# A minibinder against a Dehalococcoidia response regulator domain

A lone histidine sits on a loop of the target, a response regulatory domain-containing protein from a Dehalococcoidia bacterium. Around it lie aspartate-rich helices, a short strand and several nonpolar side chains. The binder facing this site was a helical miniprotein of 84 residues. All structures and binding outcomes described here were computed, and none came from an experiment.

Target sequence: MQEQRRVLVVGRDTDDMDTVTSTLEGSGYSVTGTLHDDIAIDLAASSEFDAILMADMTQKERTELRGEVLRKQPKIKVVQAEGPESVLTLLKQALR

Starting binder: MSEQEIFLMERMEILKEEIRELLEKIRRGLLGEKERRKAKRAMRMDLQNMRQILNILKNMPVSPEKIERYRKEIEELAEEIGNL

Co-folded model of the target and the binder:
């Protein structure tokens, strides 16, 4: 039996973060959320995640965070979403 | 003390300070209703991040006294946030 998949969610908007977290947890994912890129990098350095999901971030912010996180966990899947309605589909495709 | 432990403790202190600043703004009435709700949500997420960092620190060679101090601080902050 497969262990629960672990997802790190980084974003800017608390309402979107609540929605994303509820959606992913309702589908059986273990979600760790943060509003701070530095926290995300430290969590990625200290715990294994199957994916990182970046929400409500600019392209510059995503590029910088991706670089730091991949340095800590080179096999992590990186998922970008513009809103909560697409996160589950994109995450399933990345983790298939 | 490892480099990872140092970074995690610094993050813990930054999160605590951010929560305390938001609590002060709310208590002083410095935020409108929408900003107050967003601040409360942000504080709850920061608190959850503190709990996650504490769990990581528990798996490292960190003194039990430091772990218990952070645990108490987290519970005190949780109570302050819940009393809003």
């Amino acid at each position: 039996m497969q262990e629960q998949r672990r997802v790190l969610v980084v974003g800017r908007d608390t309402d979107d973060m609540d929605t994303v977290t509820s959606t992913l947890e309702g589908s059986g994912y273990s979600v760790t959320g943060t509003l701070h890129d530095d926290i995300a990098i430290d969590l990625a350095a200290s715990s294994e995640f199957d994916a990182i999901l970046m929400a409500d971030m600019t392209q510059k912010e995503r590029t910088e965070l991706r670089g730091e996180v991949l340095r800590k966990q080179p096999k992590i899947k990186v998922v970008q979403a513009e809103g909560p309605e697409s996160v589950l589909t994109l995450l399933k495709q990345a983790l298939r | 003390m490892s480099e990872q432990e140092i970074f995690l403790m610094e993050r813990m202190e930054i999160l605590k300070e951010e929560i305390r600043e938001l609590l002060e703004k709310i208590r002083r009435g410095l935020l409108g209703e929408k900003e107050r709700r967003k601040a409360k949500r942000a504080m709850r997420m920061d608190l959850q991040n503190m709990r996650q960092i504490l769990n990581i620190l528990k798996n490292m060679p960190v003194s039990p006294e430091k772990i218990e101090r952070y645990r108490k601080e987290i519970e005190e902050l949780a109570e302050e946030i819940g009393n809003l």

The binder's first two helices formed the interface. Each variant was compared with the template, meaning the best design up to that point.

## Leu15Thr/Ile53Tyr

Binder Leu15 packed against target Ile39, while Ile53 had no stable contact. Against the starting design, the pair sharply lowered predicted affinity, and no reliable pose emerged. Threonine may have covered Ile39 poorly, or tyrosine may have crowded the interface.

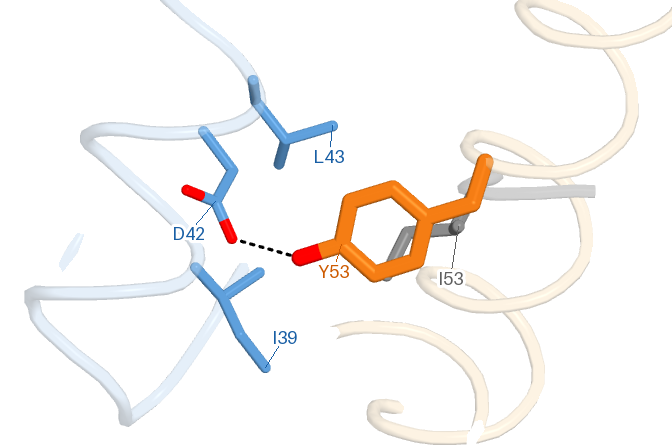
Ile53Tyr near target Ile39, Asp42 and Leu43, with the old side chain gray, the new one orange and target residues blue. Each close-up shows one of several predicted models, with close polar atoms joined by dashes; the description keeps to bonds found in a majority of the models.

## Arg11Tyr/Met45Ile

Binder Arg11 lay across target Asp38, Ile39 and Asp42, forming a salt bridge with the last. Met45 rested on target Met17, Gly33, Thr34 and Leu35. The predicted effect on binding was unfavorable, and the docking became uncertain. Losing the charge pair or putting a branched side chain at 45 could each account for that.

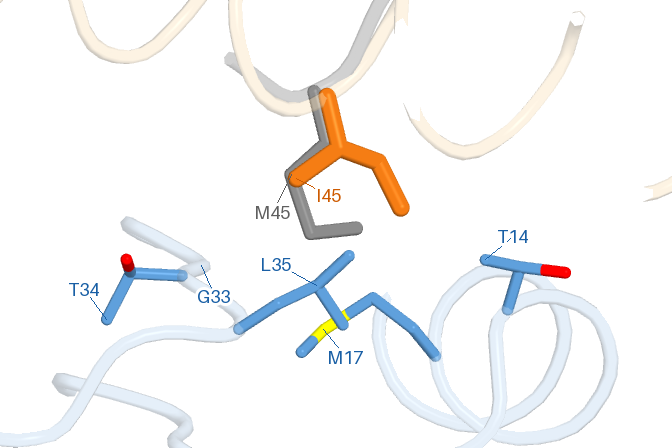
Met45Ile beside target Met17, Gly33, Thr34 and Leu35.

## Phe7Ser/Met50Phe

Binder Phe7 only grazed target Asp42, and Met50 made no persistent contact. What this pair did, basically, was boost predicted binding, and it became the template. Ser7 hydrogen-bonded to Asp42, while Phe50 remained uninvolved with the target. Removing a bulky ring from beside a carboxylate may have helped, but so might an internal effect of Phe50.

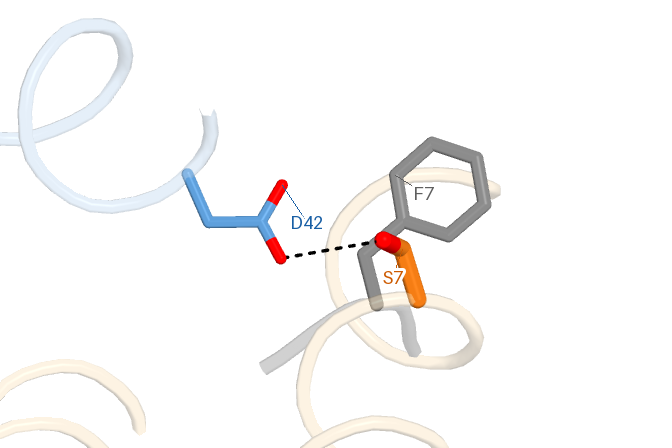
Phe7Ser beside target Asp42.

## Asn49Asp/Gln52Met

Binder Asn49 hydrogen-bonded to target Thr34 and the Gly33 backbone, and packed against Thr34 and Ile39. Gln52 brushed target Thr32 and Leu43. The predicted verdict was much worse binding, with no dependable pose. Aspartate lacks asparagine's hydrogen-bond donor and brings negative charge to an acidic surface, which made it the likelier cause.

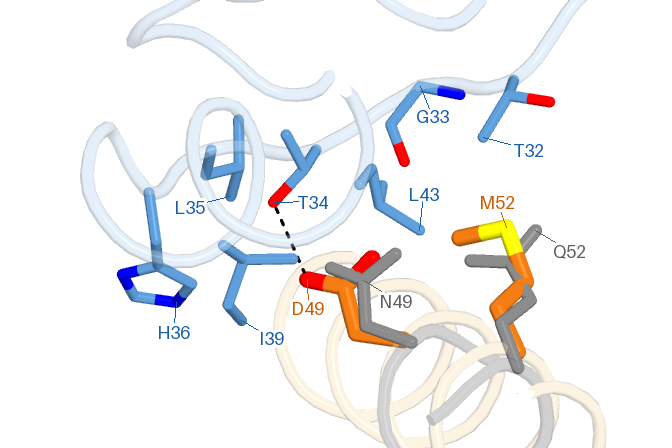
Asn49Asp/Gln52Met near target Thr32, Gly33, Thr34, Ile39 and Leu43.

## Gln4Pro/Met45Glu

Binder Gln4 hydrogen-bonded to target Ser46, and Met45 covered the patch between target Met17 and Leu35. Relative to the template, predicted affinity fell steeply, and the binder could not be placed with confidence. Proline gives up the hydrogen bond and can disturb a helix, while glutamate would press a charge against nonpolar groups. Either could have been responsible.

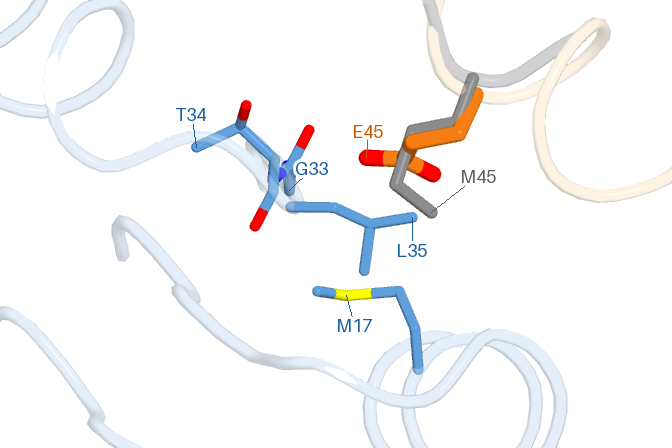
Met45Glu facing target Met17, Gly33, Thr34 and Leu35.

## Asn55Ser

Binder Asn55, on helix 2, had no lasting contact with the target. The computed effect on binding was neutral, and the template was kept. Serine made no contact either, as expected for a position outside the interface.

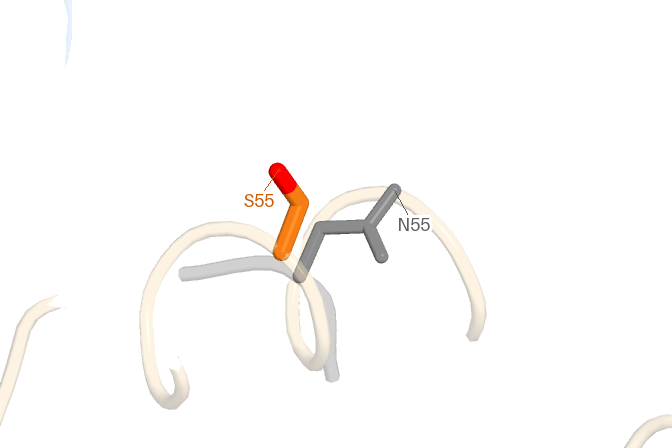
Asn55Ser, with no target residue close enough to be drawn.

## Met45His

Here binder Met45, which lay on target Met17 and Gly33 through Leu35, was changed alone. Histidine greatly reduced predicted binding and left no convincing pose. This tied the loss to position 45, where a polar imidazole was probably a poor match for a largely nonpolar patch.

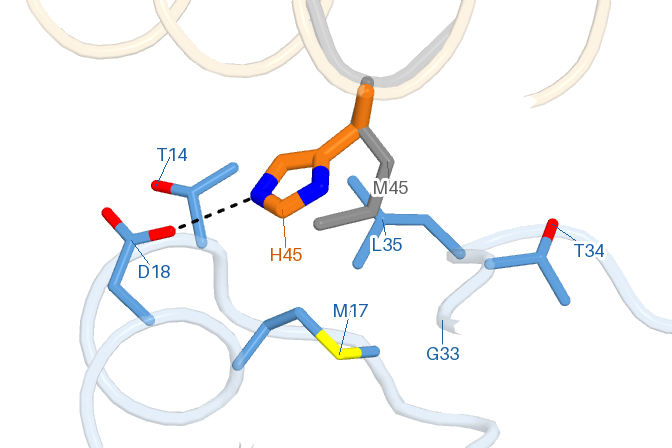
Met45His near target Met17, Asp18, Gly33, Thr34 and Leu35.

## Leu15Phe/Glu18Asp

Binder Leu15 leaned on target Ile39, and Glu18 hydrogen-bonded to target His36. Binding was predicted to worsen severely, and no trustworthy pose was found. Phenylalanine may have been too large for the space over Ile39, and the shorter aspartate may have fallen short of His36.

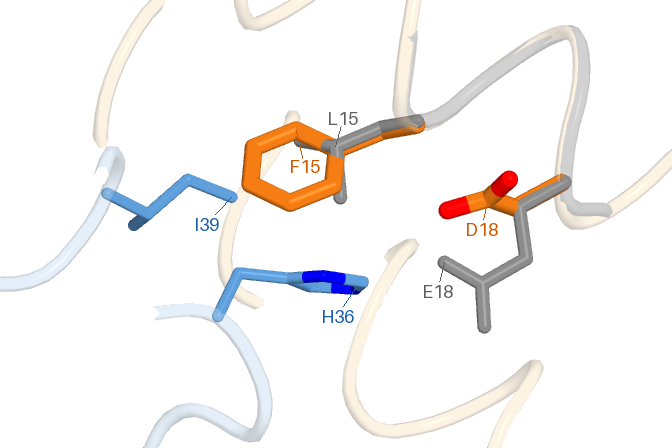
Leu15Phe/Glu18Asp laid onto the earlier design's pose, beside target His36 and Ile39.

## Ile14Phe

Binder Ile14, on helix 1, made no consistent target contact. With the template as the baseline, phenylalanine raised predicted affinity substantially, and this variant became the new template. Phe14 packed against target His36, and binder Arg11 regained the packing on Asp42 seen in the starting design. The ring probably reached histidine surface that isoleucine could not, steadying the neighboring contacts.

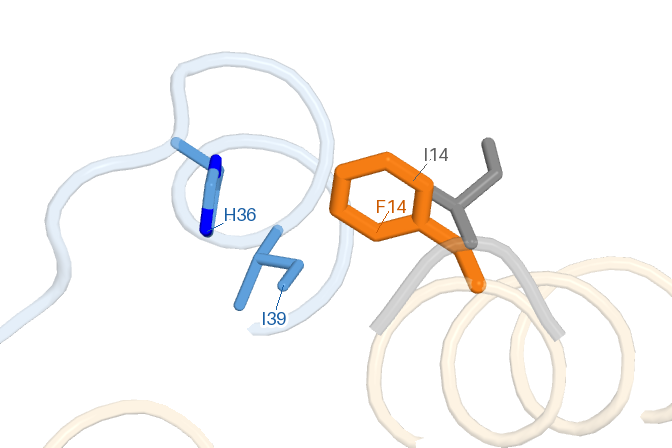
Ile14Phe beside target His36 and Ile39.

## Gln52Asn

Binder Gln52 was only lightly in touch with target Thr32 and Leu43. The prediction for the shorter amide was neutral, so the template stood. Asn52 skimmed the same two residues, suggesting that side-chain length mattered little here.

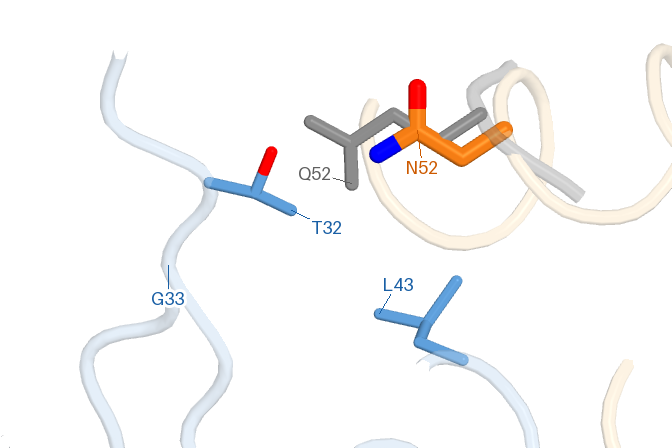
Gln52Asn near target Thr32, Gly33 and Leu43.

## Arg41Asn/Asp46Arg

Binder Arg41 packed on target Thr14 and formed salt bridges with Asp15 and Asp18, while Asp46 hydrogen-bonded to target His36. Together the substitutions cut predicted binding drastically, leaving the pose unresolved. Asparagine cannot form those salt bridges, and arginine replaced a small acceptor beside His36 with a long cation. Their separate costs were unknown.

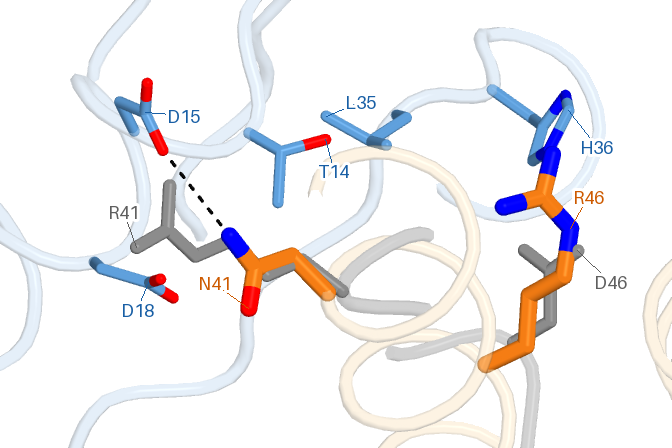
Arg41Asn/Asp46Arg near target Thr14, Asp15, Asp18 and His36.

## Ile6Leu/Lys38Arg

Binder Ile6 had no regular partner on the target, and Lys38 in this template formed salt bridges with target Asp13 and Asp15. Predicted binding held steady, and neither substitution was retained. Leu6 added no contact and Arg38 kept both bridges, so either positive side chain seemed to serve.

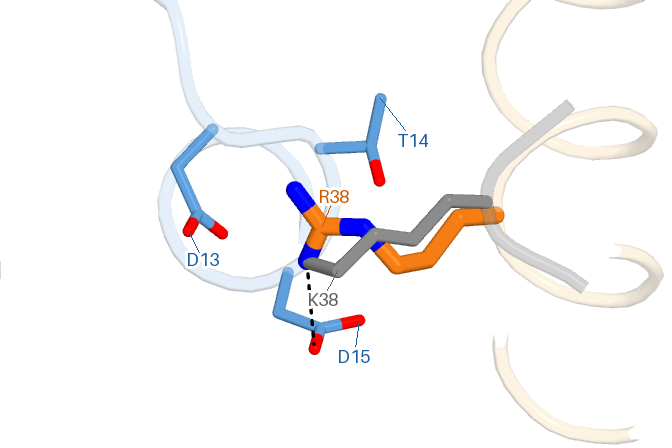
Lys38Arg beside target Asp13, Thr14 and Asp15.

## Leu15Ile/Asp46Tyr

Binder Leu15 sat against target Ile39, and Asp46 hydrogen-bonded to target His36. Predicted affinity dropped below the template's. Ile15 still met Ile39, and Tyr46 both hydrogen-bonded to and packed on His36. However, binder Glu18 lost its bond to His36, and Arg11 its packing on Asp42. Crowding by tyrosine or branching at 15 may have shifted helix 1, outweighing the added contact.

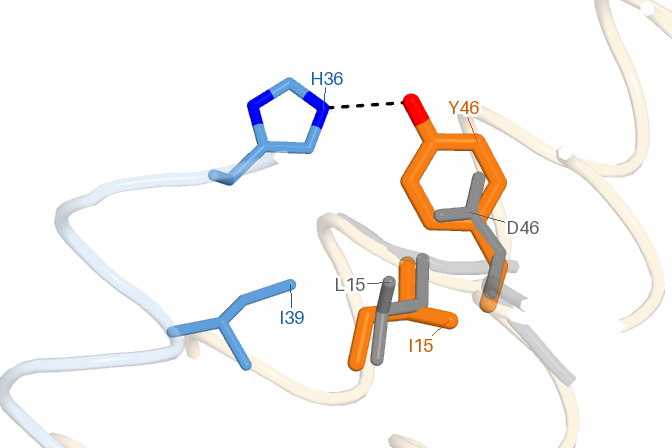
Leu15Ile/Asp46Tyr beside target His36 and Ile39.

## Arg41Lys/Met45Phe

Binder Arg41 touched target Thr14 and paired with Asp15 and Asp18, while Met45 spanned target Met17 and Gly33 through Leu35. The computed effect on binding was favorable, and the pair was carried forward as the template. Lys41 preserved the Thr14 contact and both salt bridges, and also packed on Asp18. Phe45 lay against Met17, Asp18 and Leu35, giving up Gly33 and Thr34. Given the histidine result, a nonpolar character seemed more important at 45 than a ring as such, though the gain could not be assigned to either substitution.

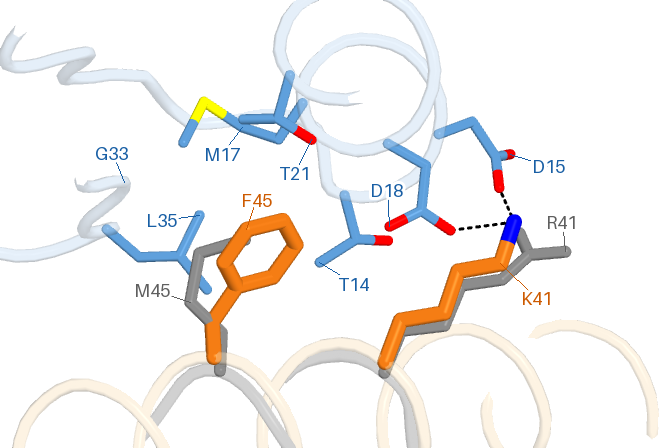
Arg41Lys/Met45Phe among target Thr14, Asp15, Met17, Asp18 and Leu35.

## Asn49Met

Binder Asn49 bonded to target Gly33 and Thr34 while packing against Thr34 and Ile39. Methionine reduced predicted binding by a wide margin. It packed on Thr34, Ile39 and Leu43, but both hydrogen bonds disappeared, and binder Phe45 lost touch with target Leu35. Extra nonpolar contact apparently could not replace the neutral amide, consistent with the earlier aspartate variant.

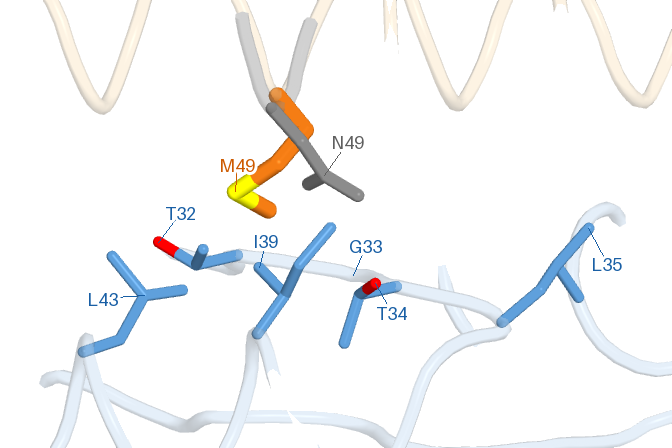
Asn49Met near target Gly33, Thr34, Ile39 and Leu43.

## Glu18Asp/Glu79Arg

Binder Glu18 hydrogen-bonded to target His36, whereas Glu79, on helix 3, had no sustained contact. Predicted binding was essentially unchanged, and the template remained. Asp18 only just reached His36, and Arg79 picked up no partner. The hydrogen bond thus looked dispensable, which pointed to Leu15Phe as the problem in the earlier pair, although that template lacked Phe14.

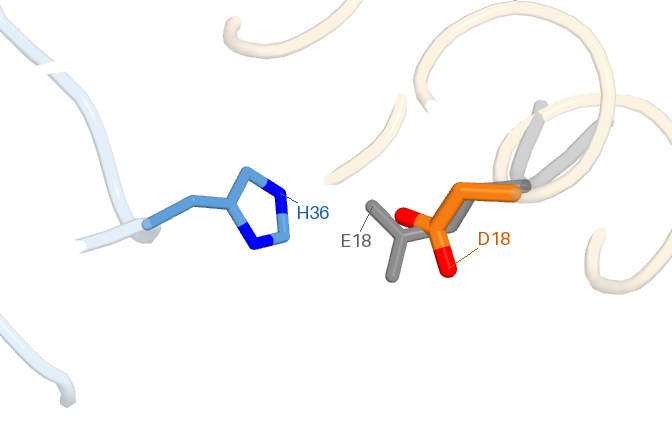
Glu18Asp beside target His36.

## Ser7Val

Binder Ser7 hydrogen-bonded to target Asp42. Valine kept predicted affinity at about the baseline and was not adopted. It had no hydroxyl and only slight contact with Asp42. The earlier gain from Phe7Ser/Met50Phe therefore probably owed more to removing Phe7, or to adding Phe50, than to this bond.

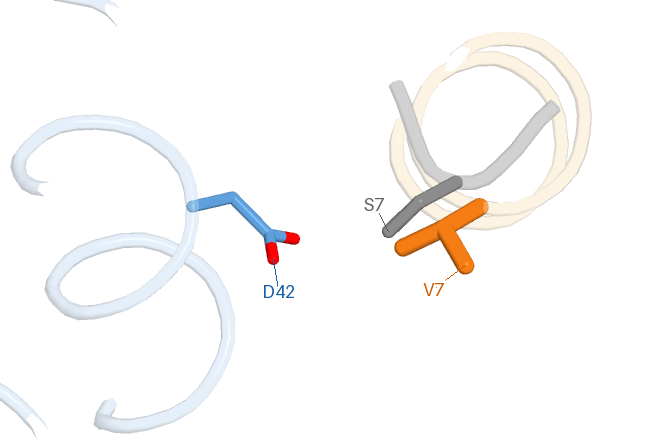
Ser7Val beside target Asp42.

## The best design and what the target wants

The best design was Phe7Ser/Ile14Phe/Arg41Lys/Met45Phe/Met50Phe. It had a confidently modelled interface and was predicted to bind far better than the starting design.

Final binder: MSEQEISLMERMEFLKEEIRELLEKIRRGLLGEKERRKAKKAMRFDLQNFRQILNILKNMPVSPEKIERYRKEIEELAEEIGNL

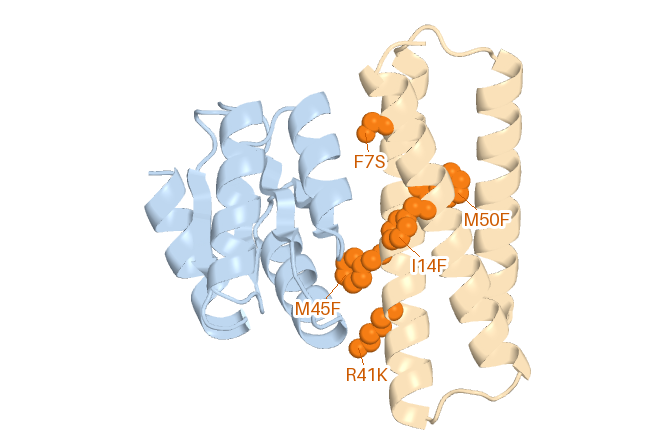
The whole final complex, with the target pale blue, the binder pale orange and side chains that differ from the start shown as orange spheres.

The predictions favored an aromatic ring at binder position 14 against target His36, the only gain traced to a single substitution. They also favored asparagine at 49, bonded to target Gly33 and Thr34, and a large nonpolar side chain at 45, phenylalanine or methionine, over target Met17 and Leu35.

Around this core, the preferred designs placed positive charges opposite the target's aspartates: Arg11 at Asp42, and lysine or arginine at 38 and 41 facing Asp13, Asp15 and Asp18. They also kept binder Leu15 on target Ile39 and Asp46 at His36, although these two were only ever changed in pairs. Binder Gln4 and Ile56 met target Ser46, but their importance was not isolated. Positions 7, 18, 52 and 55 tolerated modest changes.

The predictions argued against polar or charged residues at 45, trading the amide at 49 for nonpolar packing and, more tentatively, removing salt bridges or adding bulk at 15 or 46.